# Mutating a minibinder against a Fusobacterium single-stranded DNA-binding protein

The target was the single-stranded DNA-binding protein of an unclassified Fusobacterium.

Target sequence: MKLNNVNLIGRLTWDPEFNMSQSGSDYCKFSIAVNRPFKTDEADFIKCVAFGVKADIIKKYVHKGDRVGVSGRLQMGRYKIKDETRITYSVVVEAIELLSPKNKEIAQTNNDSWDDEDFPFL

Starting binder: SNLFDDPEPLYILLKYAIEKMEERGEEPTISSIIKVAKDFNASEKTLKLAREMLRENFGDQVVFDDQ

Predicted starting complex, target first:
């Protein structure tokens, strides 16, 4: 694996959005506000995507304003829409930690959860 | 569903599917990746866009076995 790692702590800016497949896998899109180290009234808004078990955990336990730790990889998307090229960046989540007090005892997820039911027909 | 009517989430799904097939030692094909999008209830309009994306952005990573 080549080096591409992103580790962030932030609070969800909105409730996460989901798409569930017919086979029971989830796709989750969310955004976190990450405060700058020396200007705590300023934040960067980072798009994140989670699949499968990680998406299921977010669906069950994570809402707007909740604090999470995210570990993953930075993914660029480049695609054309009606002759316009768009370039976007998202963090694809590989591990998530629930940091809000109501969720701290539920336990962290880690990378080992990637292979369960994400794409069962593969 | 409605998320994949946006090209950005769709692109991320297609790339993820390709990566997972490669991890498992399986050859990504147009038909196999489109089957994943169908599993996520992509509309026919979205499936047409997905085929375009696969050809334009992943052409060196997938086998063309579908229109």
């Amino acid at each position: 694996m080549k080096l591409n790692n992103v580790n962030l702590i932030g609070r969800l800016t909105w409730d996460p959005e989901f798409n569930m497949s017919q086979s029971g896998s989830d796709y989750c899109k969310f955004s976190i506000a990450v405060n700058r180290p020396f200007k705590t009234d300023e934040a960067d808004f980072i798009k994140c995507v989670a699949f499968g078990v990680k998406a299921d955990i977010i669906k069950k336990y994570v809402h707007k304003g909740d604090r999470v730790g995210v570990s993953g990889r930075l993914q660029m998307g480049r695609y054309k829409i009606k002759d316009e090229t768009r370039i976007t960046y998202s963090v694809v989540v590989e591990a998530i930690e629930l940091l809000s007090p109501k969720n701290k005892e539920i336990a962290q997820t880690n990378n080992d959860s990637w292979d369960d039911e994400d794409f069962p027909f593969l | 569903s409605n998320l994949f009517d946006d090209p950005e989430p769709l692109y991320i799904l297609l790339k993820y599917a390709i990566e997972k097939m490669e991890e498992r030692g399986e050859e990504p094909t147009i038909s196999s990746i489109i089957k994943v999008a169908k599993d996520f209830n992509a509309s026919e309009k979205t499936l047409k866009l997905a085929r375009e994306m696969l050809r334009e952005n992943f052409g060196d990573q997938v086998v063309f076995d579908d229109q």

Every structure described here, and every gain or loss in binding, was a computational estimate rather than a measurement.

## The helices facing the target's strands

Step 1 introduced F40S+M53L+N57V. In binder helix 2, Phe40 had rested against target Asn19, Met20, Ser21, Ser25 and Tyr27; in helix 3, Met53 had touched target Tyr79, and Asn57 had grazed target Arg78 and Tyr79. Predicted binding was greatly reduced. The variant could not be placed reliably, perhaps because serine could not fill the space of the aromatic ring.

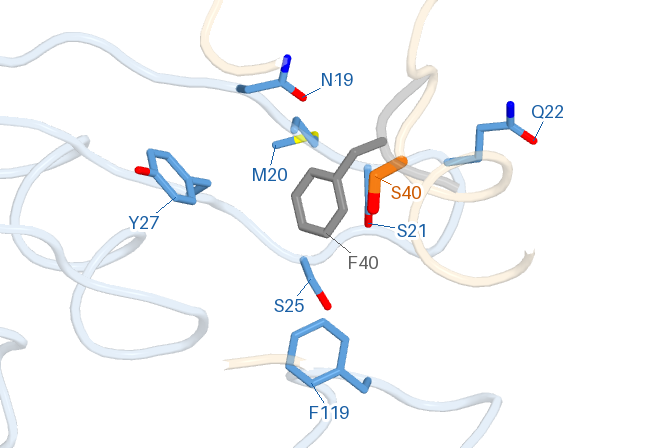
F40S, overlaid on the parent's pose near target Asn19, Ser21 and Tyr27, with the old side chain gray, the new one orange and target residues blue. In every panel, a dashed line is a polar contact in that particular model; a bond that most other predictions lack is treated as absent in the text.

Step 2, I12P+K15N, altered helix 1, where Ile12 had packed against target Val49 and Phe51, and Lys15 against target Gln75. The calculation strongly disfavored it. Asn15 hydrogen-bonded to target Gln75, but Pro12 kept only the Val49 contact. Lost hydrophobic packing, with too little in return, may explain the drop.

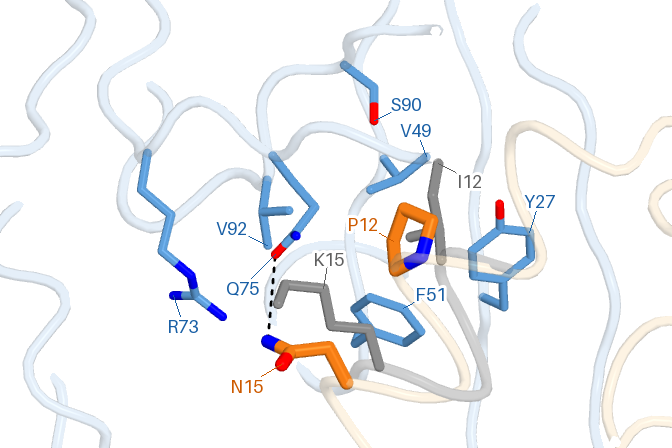
I12P+K15N beside target Val49, Phe51 and Gln75.

Step 3, P9D+I12P+K15N, repeated that pair and also replaced binder Pro9, which had met target Tyr27 through packing and a backbone hydrogen bond. Predicted binding improved, and this variant became the parent. Asp9 hydrogen-bonded to target Tyr27 and formed salt bridges with target Lys29 and Lys47. Only P9D separated this step from the previous one, so it earned the credit, probably by placing a negative charge between two lysines.

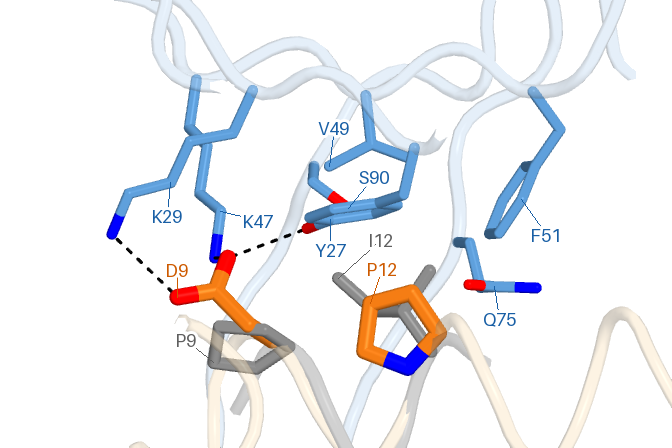
P9D+I12P among target Tyr27, Lys29, Lys47 and Val49.

In step 4, E19M+N57D, binder Glu19 in helix 1 had formed a salt bridge with target Arg73, and binder Asn57 a hydrogen bond to the backbone of target Arg78. The variant was predicted to bind far worse. Met19 found no lasting partner, and Asp57 only brushed the target. Both losses plausibly mattered: methionine has no charge, and aspartate lacks asparagine's hydrogen-bond donor.

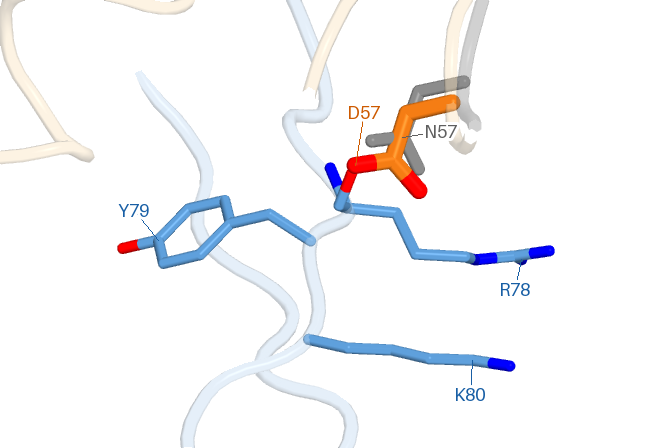
N57D next to target Arg78, Tyr79 and Lys80.

## The N-terminal loop and helix 1

Step 5 combined L3V+D9R+Y11F. Leu3, in the binder's opening loop, had covered target Glu17, Phe18, Asn19 and Tyr27; Asp9 had bridged the target lysines; Tyr11 had lain against target Gly77 and Arg78. Predicted binding was sharply reduced. Val3 reached only target Asn19, and Phe11 shifted toward target Gln75. Arg9 paired with target Glu17 but sat near target Lys29, suggesting charge repulsion on top of lost packing.

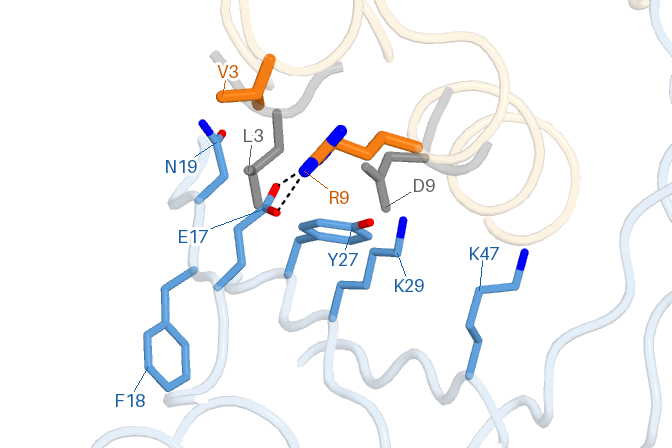
L3V+D9R with target Glu17, Asn19, Lys29 and Lys47.

Step 6 was D6A+E19L+N57P. Binder Asp6 had skimmed target Lys29, while Glu19 and Asn57 had held target Arg73 and the Arg78 backbone, respectively. This set was heavily disfavored by the calculation. Ala6 and Leu19 made no persistent contact, Pro57 merely leaned on target Arg78, and binder Glu8 lost its salt bridge to target Lys47. Removing acids opposite a basic surface was a likely cost.

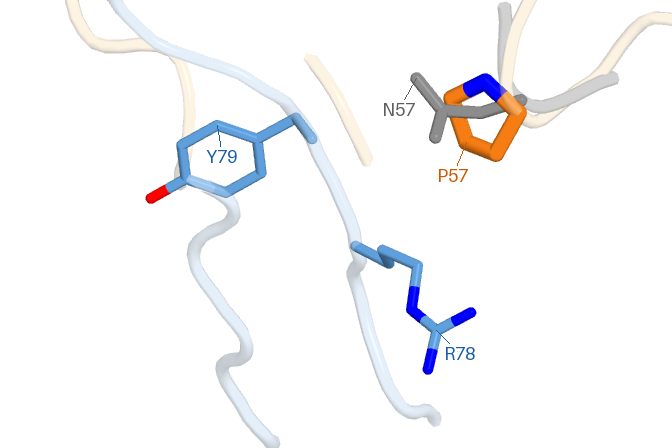
N57P beside target Arg78 and Tyr79.

Before step 7, N2S+E8I+Y11G, binder Asn2 had grazed target Asn19, Glu8 had engaged target Lys47, Tyr79 and Thr88, and Tyr11 had covered target Gly77 and Arg78. Much worse binding was predicted. Ile8 retained only target Thr88, while Ser2 and Gly11 offered almost no contact. The missing charge, the missing ring and glycine's flexibility within a helix could each have contributed.

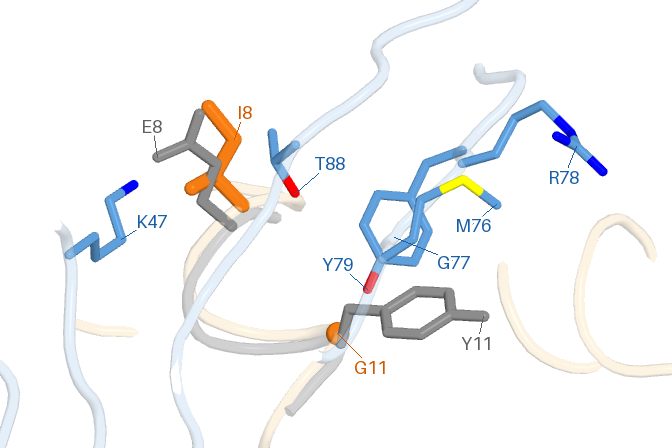
E8I+Y11G near target Lys47, Gly77, Tyr79 and Thr88.

Step 8, D9W+N15L, replaced the aspartate that held target Tyr27, Lys29 and Lys47 and the asparagine that touched target Gln75. It greatly reduced predicted binding. Leu15 still met Gln75, and Trp9 spread across both target lysines and Val49. Covering the lysines was apparently no substitute for pairing with their charges.

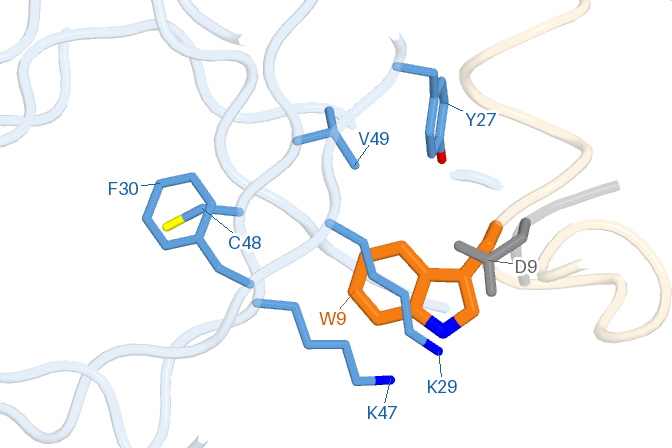
D9W against target Tyr27, Lys29, Lys47 and Val49.

Step 9 brought L3Y+Y11P. Binder Leu3 had nestled against target residues 17 to 19 and Tyr27, and Tyr11 against target Gly77 and Arg78. The pair was strongly disfavored by the calculation. Tyr3 scarcely reached target Asn19, and Pro11 kept only target Gly77. Tyrosine may have fitted the leucine's site poorly, and proline may have strained the helix.

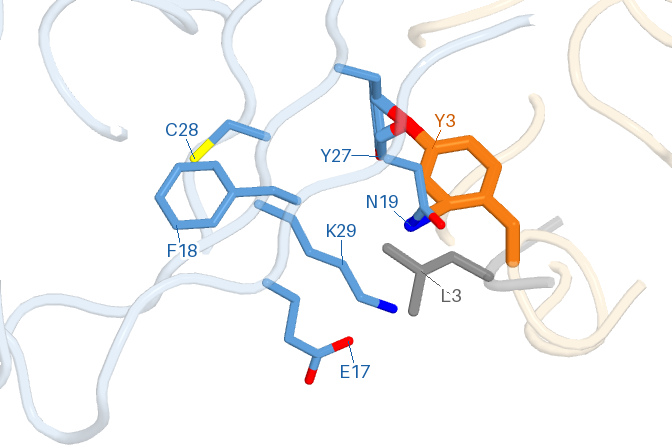
L3Y near target Glu17, Phe18, Asn19 and Tyr27.

## Helices 2 and 3 and the target's Asn19–Tyr27 segment

In step 10, N2G+N15H+F40H, the outgoing binder residues had touched target Asn19 (lightly), Gln75, and Ser21 with Ser25, respectively. Predicted binding was much reduced. His15 and His40 hydrogen-bonded to target Gln75 and Asn19, yet binder Asp9 lost hold of target Tyr27, and binder Leu3 lost its backbone bond to Asn19. The new bonds seemingly did not repay those losses.

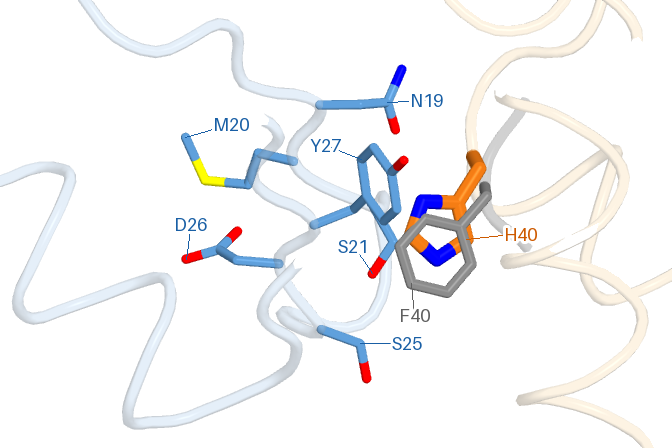
F40H with target Asn19, Ser21 and Ser25.

Step 11, T46S+V62I, changed Thr46 in helix 3 and Val62 in the following loop, neither of which had stayed in contact with the target. The calculation favored the variant, which became the parent. The new residues also lay off the interface. Elsewhere, binder Pro7 and Tyr11 gained packing against target Ile81 and Tyr79, while binder Glu8 lost Tyr79. A small adjustment of the fold was possible, but the contacts did not clearly explain the gain.

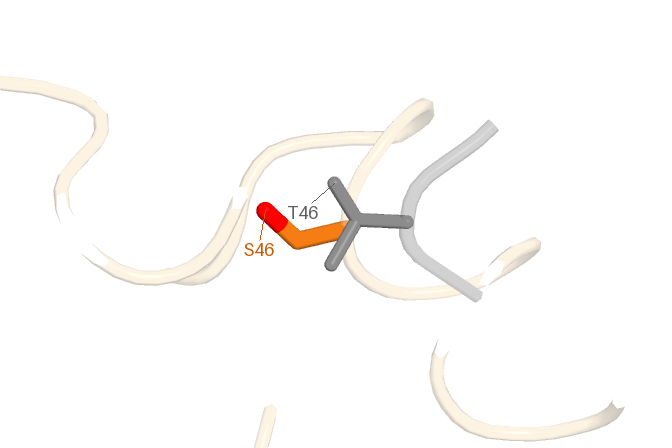
T46S, with no target residue near enough to draw.

Step 12 made L3A+D39N. Binder Leu3 had packed against target Glu17, Phe18 and Tyr27, and Asp39, in helix 2, had made a backbone hydrogen bond to target Ser21. Predicted binding was reduced, though less steeply than in the earlier losses. Asn39 kept that bond and added one to target Ser23, whereas Ala3 no longer reached Glu17 or Phe18, making the shortened side chain the likelier cause.

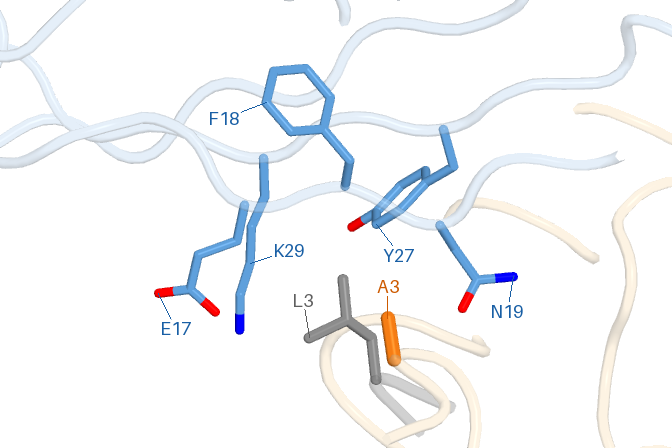
L3A beside target Glu17, Phe18, Asn19 and Tyr27.

Step 13 was F4Y+E8S+E56M. Binder Phe4 had rested on target Asn19 and Tyr27, Glu8 had paired with target Lys47, and Glu56 had brushed target Lys80. The result was predicted to bind far worse. Tyr4 added a hydrogen bond to Asn19 and Met56 packed against target Tyr79 and Lys80, but Ser8 offered Lys47 only hydrogen bonds. As in step 7, losing the charge may have been costly.

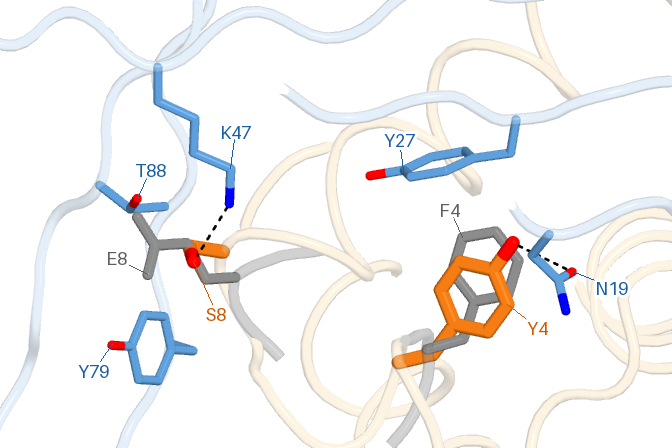
F4Y+E8S with target Asn19, Tyr27, Lys47 and Thr88.

## Around target Phe51 and Tyr27

Step 14, L13I+D39E, made conservative mutations at binder Leu13, which had only skirted target Phe51, and Asp39, which had bonded to target Ser21. The calculation strongly disfavored them. Ile13 packed against target Tyr27 and Phe51, and Glu39 made a backbone bond with target Gln22, but binder Glu8 lost its salt bridge to target Lys47. The local changes may have nudged helix 1 out of position.

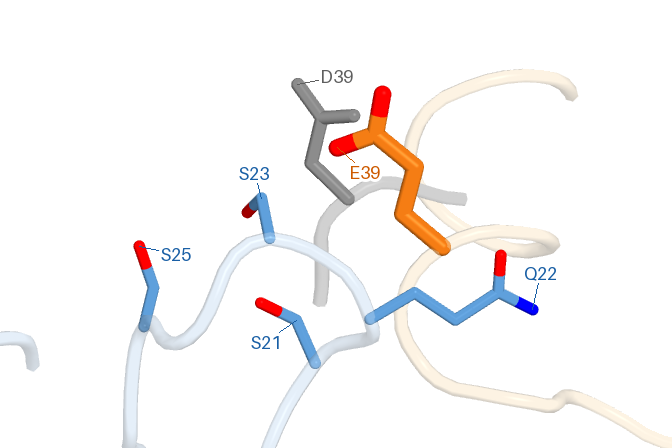
D39E by target Ser21, Gln22 and Ser23.

Step 15 combined L3Y+D9S+F40M. Binder Leu3 had covered target Glu17, Phe18 and Tyr27, Asp9 had bridged the target lysines, and Phe40 had touched target Ser25, Asp26 and Phe51. Predicted binding was greatly reduced. Tyr3 missed Tyr27, Met40 missed Phe51, and Ser9 hydrogen-bonded to target Lys29 without either salt bridge. Losing the acid was again a plausible cause, although not an isolated one.

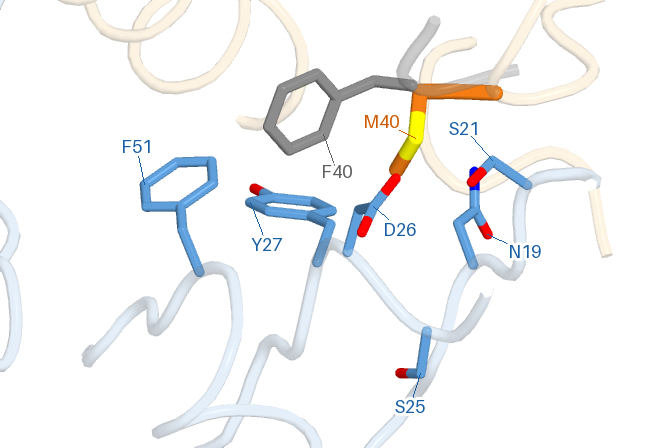
F40M among target Asn19, Asp26, Tyr27 and Phe51.

In step 16, L13G+M53L, binder Leu13 had hardly reached target Phe51, and Met53 had leaned on target Tyr79. Far worse binding was predicted. Leu53 kept that contact, but Gly13 had no stable partner, and binder Glu8, Asp9 and Tyr11 all lost some packing. Glycine may have loosened the helix that presented them.

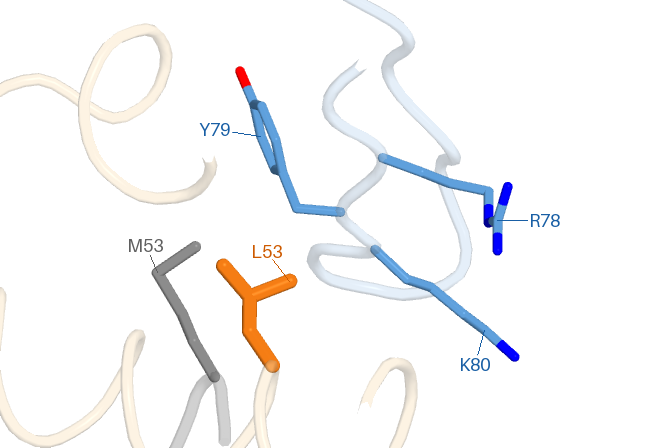
M53L next to target Arg78, Tyr79 and Lys80.

Step 17, F4Y+D39N+F40M, replaced Phe4 on target Asn19 and Tyr27, Asp39 at target Ser21, and Phe40 on target Ser25, Asp26 and Phe51. It was heavily disfavored by the calculation. Tyr4 preserved its partners, but Asn39 only grazed Ser21 and Met40 kept just Phe51, suggesting that helix 2 had lost its grip on the target loop.

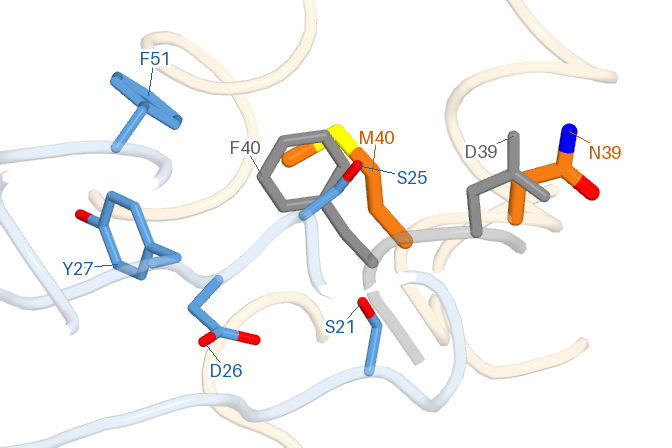
D39N+F40M near target Ser21, Ser25, Asp26 and Phe51.

Step 18, E8Y+L13Y, changed binder Glu8, which had held target Lys47 and Thr88, and Leu13, at the edge of target Phe51. Predicted binding was sharply reduced, and no dependable bound arrangement emerged. With no contacts to inspect, crowding by two rings and the loss of a charge remained guesses.

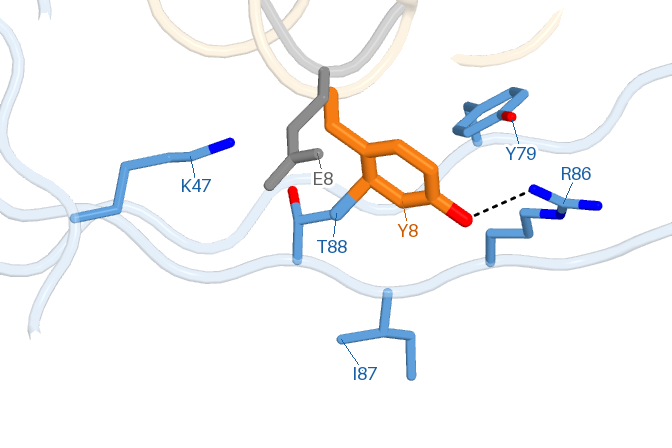
E8Y near target Lys47, Tyr79 and Thr88.

## The interface as a whole

The best design was the parent from step 11, carrying P9D+I12P+K15N+T46S+V62I. It was predicted to bind far better than the starting binder, with a confidently modelled interface.

Final binder: SNLFDDPEDLYPLLNYAIEKMEERGEEPTISSIIKVAKDFNASEKSLKLAREMLRENFGDQIVFDDQ

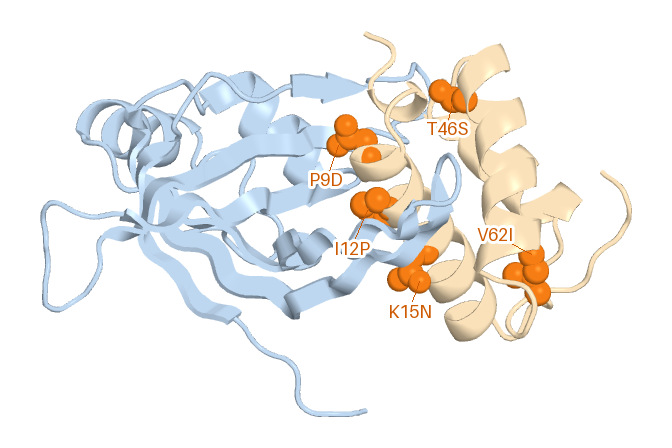
The final complex, with the target pale blue, the binder pale orange and the side chains that differ from the start as orange spheres.

The predictions favored acids on helix 1 opposite the target's basic residues: Asp9 between target Lys29 and Lys47, Glu8 at target Lys47, and Glu19 at target Arg73. The evidence was clearest for Asp9, since the other two were only ever changed alongside further mutations.

Around those charges, the favored designs kept hydrophobic and aromatic packing: binder Leu3 and Phe4 along target residues 17 to 19 and Tyr27, Phe40 by target Ser25, Asp26 and Phe51, and Tyr11 and Met53 at target Tyr79. Binder Asp39 and Asn41 added backbone hydrogen bonds to target residues 19 to 21.

The calculation disfavored variants that neutralized or reversed the helix 1 acids, resized binder Leu3, replaced binder Phe40, or put glycine at binder position 11 or 13. Extra contacts elsewhere did not restore predicted binding when one of those salt bridges had been lost.